The surface we are looking at belongs to a tail protein. It is a mostly helical patch, mixing hydrophobic and charged side chains with stretches of exposed backbone, and a 78-residue minibinder covered it with its first two helices.

Here is the target: MILTAIQGDTLDLLIYRHYGSTAGLVELALAYNPQLAEMPVLPIGQQVEMPDIDRRAAPISKETVSLWD

And here is the starting binder: SPEMMREFNYFFAKLLAGLEEIVERWGEENGESEEEVRRLMLELIPELRRMALEMFRRGVSKEEIVKRVTEVLKRRLN

The two are predicted to dock like this:
């Protein structure tokens, strides 16, 4: 699926707005759209490709990672 | 630099997951609806990200950034 950035979006903000959670999803977005990792803010209209996640029943995979790595 | 921004964006993704947990727990404890929690998060993310990025650019350690950003969040919730 394709998410579209609005004015002022960062990747984390766009992901949170769409999914209501960011754990693991921002990292997934960066894996699918590696060019975004270098951007401090997304351009207006930037398309972000995400894998299709079952919106009704799919568990969102959480990855617990040390913040100090 | 592009390498710096890449490192920061991965770091902040992990930090933000922890901050979400704090705000969600606060909402449960204070009887805030899911919509109210979402609205607050949408306001907080840009502010906390800006703060974290400024500190990161100045060379503040990741550990100290987590501590300071978490402190600011908790003050905003009280």
């Amino acid at each position: 699926m394709i998410l579209t950035a609005i004015q002022g979006d960062t990747l984390d903000l766009l992901i949170y707005r769409h999914y209501g959670s960011t754990a693991g999803l921002v990292e997934l977005a960066l894996a699918y759209n590696p060019q975004l990792a270098e951007m401090p803010v997304l351009p207006i209209g930037q398309q972000v490709e995400m894998p299709d996640i079952d919106r009704r029943a799919a568990p969102i995979s959480k990855e617990t990672v040390s913040l100090w790595d | 630099s592009p390498e710096m921004m890449r490192e920061f964006n991965y770091f902040f993704a992990k930090l933000l997951a922890g901050l979400e947990e704090i705000v969600e727990r606060w909402g449960e404890e204070n009887g805030e609806s899911e919509e109210e929690v979402r609205r607050l998060m949408l306001e907080l993310i840009p502010e906390l990200r800006r703060m974290a990025l400024e500190m990161f650019r100045r060379g503040v350690s990741k550990e100290e950034i987590v501590k300071r950003v978490t402190e600011v969040l908790k003050r905003r919730l009280n």

Every structure and every change in binding described here was computed, not measured. Each design was made from the running best, and the replacements were always in the binder.

The first design changed Lys14 to Glu and Leu16 to Asp, and was predicted to bind far more weakly than the start. In helix 1, Leu16 had rested on the target's Asp12 and Thr22, while Lys14 grazed its Glu27. The variant could not be placed reliably, so repulsion between acids is only a plausible explanation. The start remained the running best.

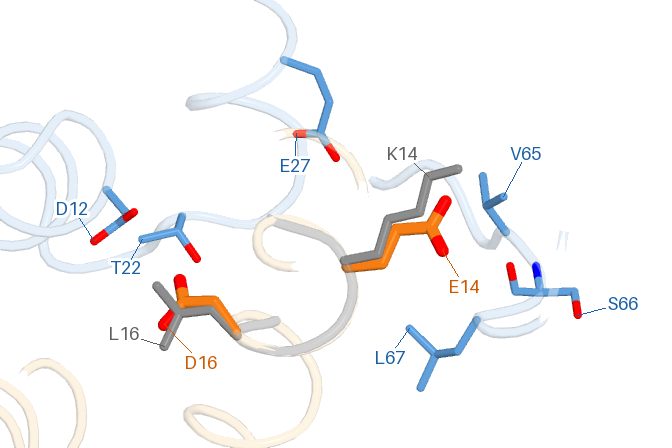
Leu16 to Asp and Lys14 to Glu, overlaid on the earlier pose near target Asp12, Thr22 and Glu27, with old side chains gray, new ones orange and target residues blue. Dashes in these pictures mark polar contacts in a single prediction; the text goes by what most predictions agree on, which may be fewer bonds.

Taken on its own, Lys62 to Trp appeared neutral for predicted binding. Neither side chain held a lasting contact with the target from this spot in helix 3, and the replacement was not kept.

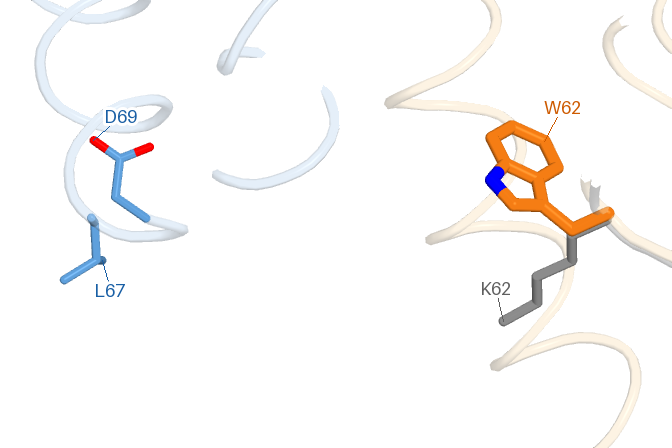
Lys62 to Trp, with target Leu67 and Asp69.

Changing Arg6 to Ala, Ala13 to Val and Lys14 to Arg rendered the binder less potent in the prediction. Position 6 still touched target Ala37 but lost its backbone hydrogen bond to it. Val13 reached target Glu27 as well as Val26, and Arg14 found no stable partner. The lost bond or the extra bulk may have mattered, and all three were dropped.

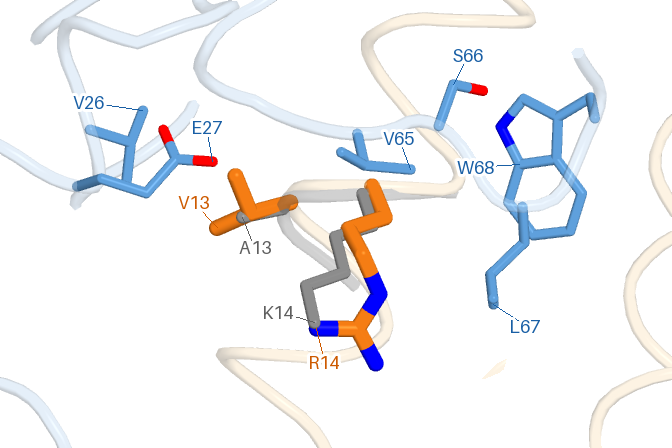
Ala13 to Val and Lys14 to Arg, with target Val26 and Glu27.

Glu63 to Met came out as preserving the computed affinity. This helix 3 position had no persistent target contact before or after. The binder's Phe11 and Lys14 now met target Trp68, without evident benefit, so the running best stood.

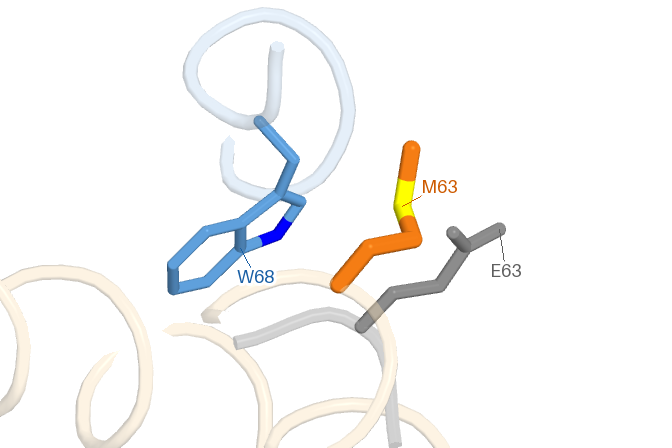
Glu63 to Met, with target Trp68.

The Asn9 to Gln design was expected to bind more strongly than the running best. From helix 1, Asn9 had hydrogen-bonded to the backbone of target Ala37 and Met39. Glutamine kept those bonds and also reached the backbone of Leu36, presumably because its extra methylene carried the amide further in. This became the running best.

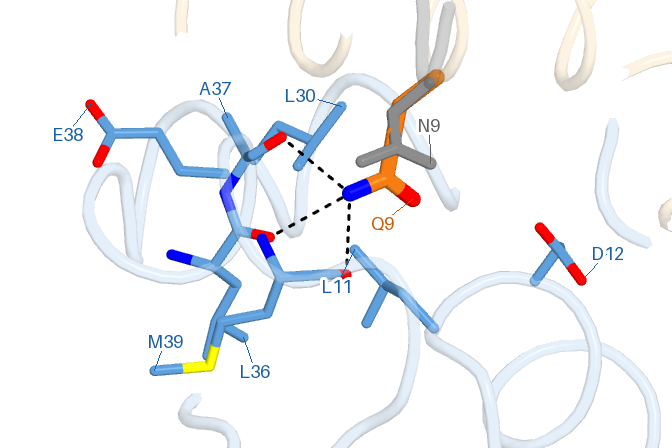
Asn9 to Gln, with target Leu36, Ala37 and Met39.

By itself, Ile45 to Val appeared to disfavor modelled binding. In helix 2, isoleucine had spanned target Leu13 and Tyr16, whereas valine, a carbon shorter, reached only Leu13. Losing that cover on the aromatic ring was the likely cost, and Ile45 stayed.

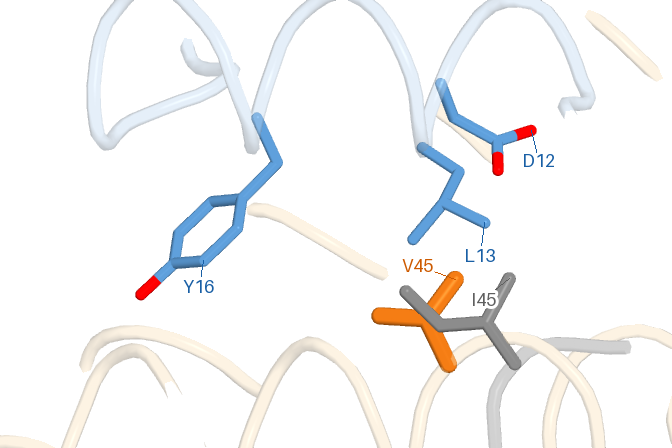
Ile45 to Val, with target Leu13 and Tyr16.

Arg38 to Trp left the binder's predicted potency about where it was. Both side chains leaned on target Tyr16 from helix 2, and tryptophan added packing against Arg17 and a hydrogen bond to its backbone. Arginine had made such a bond in the starting complex, so perhaps little was really new. Arg38 was retained.

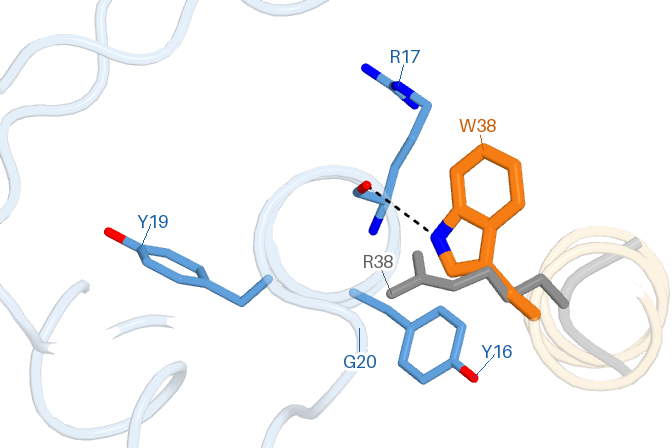
Arg38 to Trp, with target Tyr16 and Arg17.

A design combining Pro2 to Arg, Met5 to Asn and Met41 to Trp was predicted to lower affinity sharply. Each position kept its target partners: Glu38 for Arg2, Glu38 and Pro40 for Asn5, and Tyr16 for Trp41. Asn5 even added a hydrogen bond to the Glu38 backbone. Binder Pro46 left target Leu13, but that had also happened harmlessly with Lys62 to Trp. The contacts did not explain so large a fall, and the design was set aside.

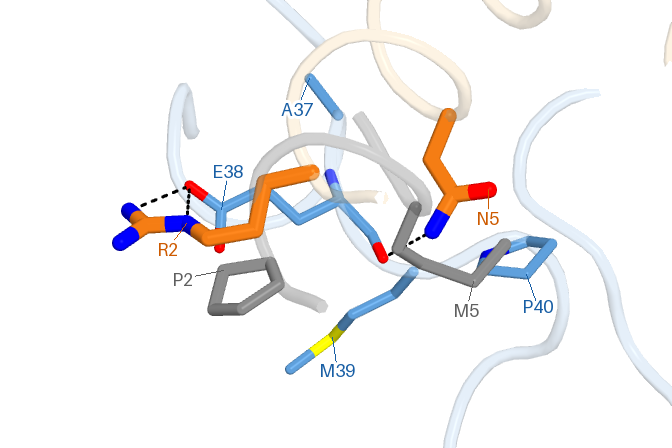
Met5 to Asn and Pro2 to Arg, with target Glu38 and Pro40.

With Arg6 to Leu, Gln9 to Glu and Ala17 to Glu, binding was expected to be weaker than in the running best. Leu6 lost the backbone bond to target Ala37. Glu9 gave up the amide's hydrogen bonds and sat near target Asp12, while Glu17 bonded to the backbone of target Gly24 but approached Glu27. A carboxylate cannot donate hydrogen bonds as an amide does, and like charges probably added to the cost. None was kept.

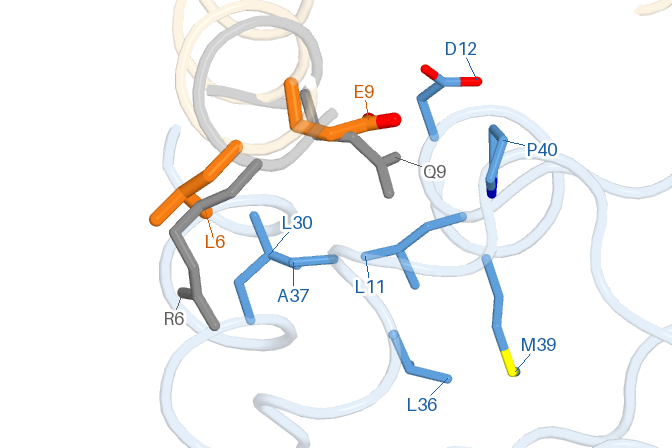
Gln9 to Glu and Arg6 to Leu, with target Asp12, Leu36, Ala37 and Met39.

Taken together, Met5 to Glu and Leu16 to Ala appeared to disfavor predicted binding. Position 5 held on to target Glu38 but let go of Pro40, and Ala16 lost target Asp12 and only brushed Thr22. The binder's Gln9 also lost its bonds to Ala37 and Met39. Thinner hydrophobic packing may have unsettled helix 1, and the pair was discarded.

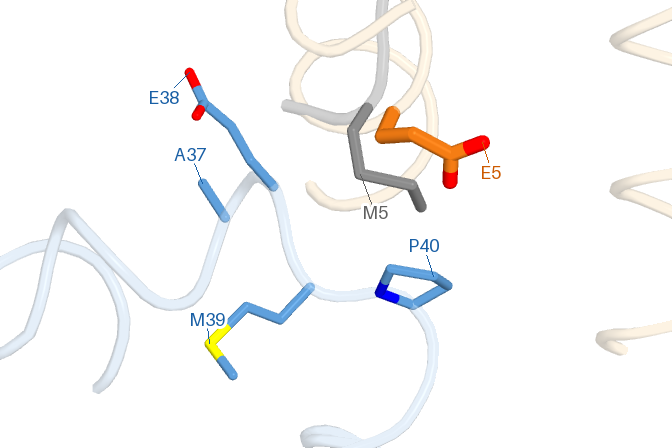
Met5 to Glu, with target Glu38 and Pro40.

Glu20 to Ser with Leu42 to Trp rendered the binder far less potent, as modelled. Glu20 had lain against target Tyr16, Ser21 and Thr22, hydrogen-bonding to both the backbone and side chain of Thr22, and serine hardly reached that loop. Trp42 kept target Arg17 but traded Tyr16 for Leu13. Either the lost polar anchor or the bulky ring could have been responsible, and neither replacement went forward.

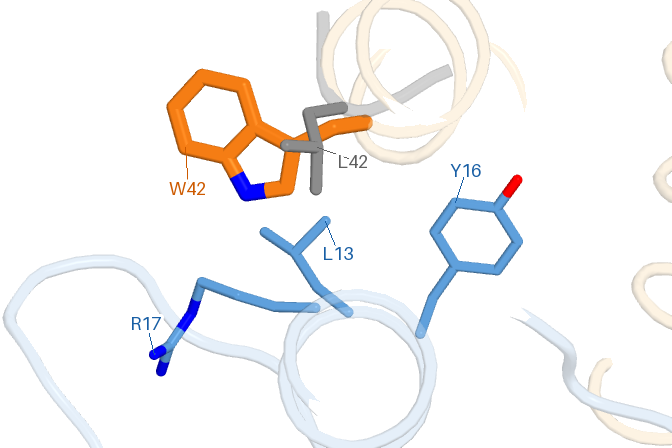
Leu42 to Trp, with target Leu13, Tyr16 and Arg17.

The combination of Met5 to Ile, Lys14 to Pro and Leu42 to Ile was computed to enhance affinity. Their target partners were unchanged: Ile5 sat on Glu38 and Pro40, Pro14 skimmed Glu27, and Ile42 lay on Tyr16 and Arg17. Isoleucine may have fitted more snugly, but the contacts gave no clear reason, and proline usually strains a helix. All three entered the running best.

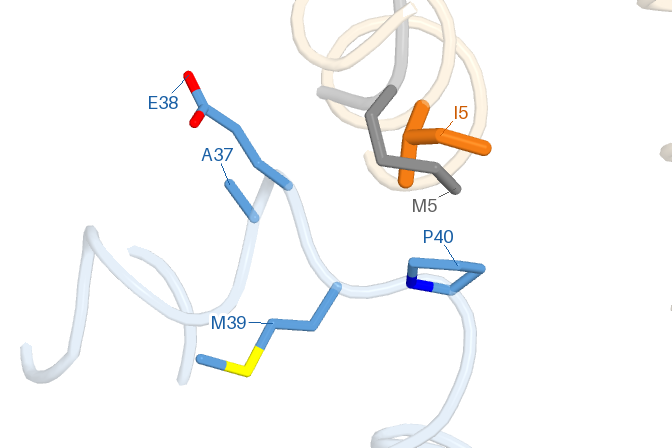
Met5 to Ile, with target Glu38 and Pro40.

The design with Pro2 to Asn and Glu34 to Ser was predicted to bind more strongly than that running best. At the start of helix 1, Asn2 touched target Glu38 just as proline had, and position 34 in helix 2 had no regular partner in either form. The contacts left the gain unexplained, and both replacements were carried forward.

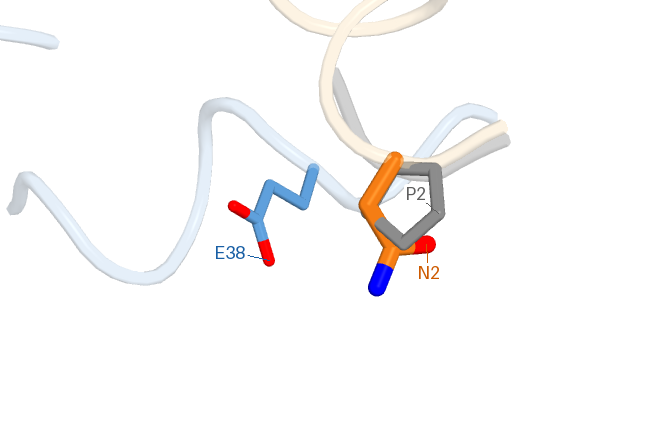
Pro2 to Asn, with target Glu38.

As a pair, the reversions Asn2 to Pro and Ile5 to Met appeared to disfavor computed binding. Both positions still met target Glu38, and position 5 still met Pro40. This suggested that at least one of Asn2 and Ile5 contributed through finer details of shape or helix geometry, and both stayed.

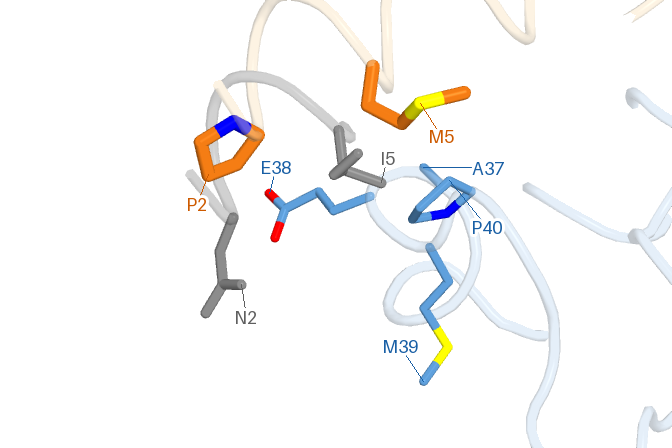
Ile5 to Met and Asn2 to Pro, with target Glu38 and Pro40.

Ile5 to Ala made the binder less potent in the prediction. Alanine touched target Glu38 but fell short of Pro40, and the hydrogen bonds from binder Arg6 to target Ala37 and from binder Gln9 to target Met39 disappeared. The larger side chain probably helped seat its neighbors against that backbone, and the running best kept it.

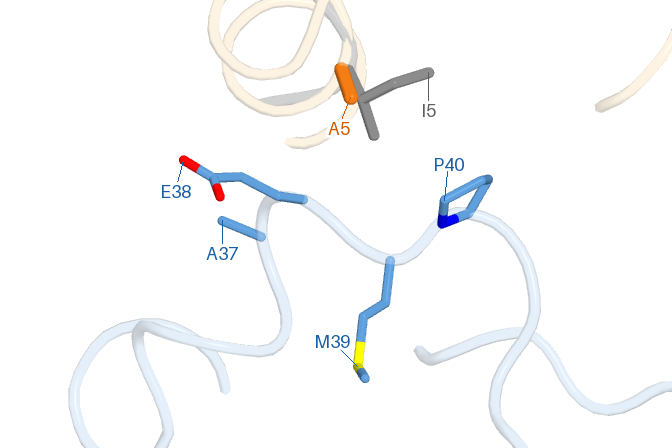
Ile5 to Ala, with target Ala37, Glu38, Met39 and Pro40.

Ile5 to Met with Val23 to Ala was classed as lowering predicted affinity, and was not adopted. Methionine covered the same target residues, Glu38 and Pro40, while position 23 in helix 1 made no sustained contact either way. The result again fitted a preference for isoleucine, although Ala23 could have acted through the binder's own fold.

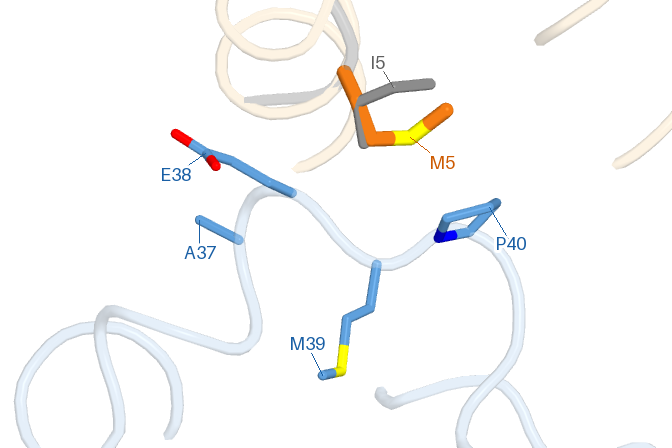
Ile5 to Met, with the earlier binder overlaid on the new pose beside target Glu38 and Pro40.

The best design overall therefore carried Pro2 to Asn, Met5 to Ile, Asn9 to Gln, Lys14 to Pro, Glu34 to Ser and Leu42 to Ile. Its interface was modelled with confidence, and it was predicted to bind far better than the start.

Here is its sequence: SNEMIREFQYFFAPLLAGLEEIVERWGEENGESSEEVRRLMIELIPELRRMALEMFRRGVSKEEIVKRVTEVLKRRLN

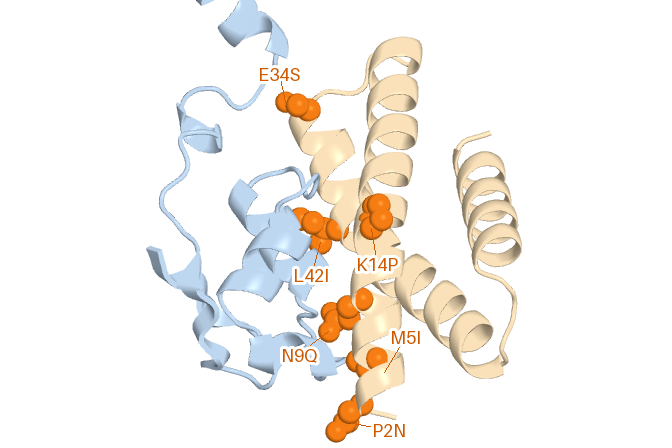
The whole final complex, with the target pale blue, the binder pale orange and side chains that differ from the start as orange spheres.

So what did this target want from a binder? Along helix 1, the predictions favored glutamine at position 9, a neutral amide long enough to bond with the target backbone at Leu36, Ala37 and Met39. Beside it, they favored a substantial hydrophobic side chain at position 5, apparently best as isoleucine, covering target Glu38 and Pro40. The best design also kept Arg6 against target Ala37, small residues at 13 and 17, and Leu16 and Glu20 against target Thr22, though these were only ever changed alongside other positions.

Along helix 2, the predictions favored isoleucine at 45, bridging target Leu13 and Tyr16, and were compatible with leucine or isoleucine at 42 and arginine or tryptophan at 38. Binder Arg49 formed a salt bridge with target Asp12 and was never varied. The helix 3 replacements offered nothing. What the predictions counseled against were designs that shortened the side chains carrying the interface, brought acids near target Asp12 and Glu27, or included tryptophan at binder position 41 or 42, with the last two warnings resting on combined replacements.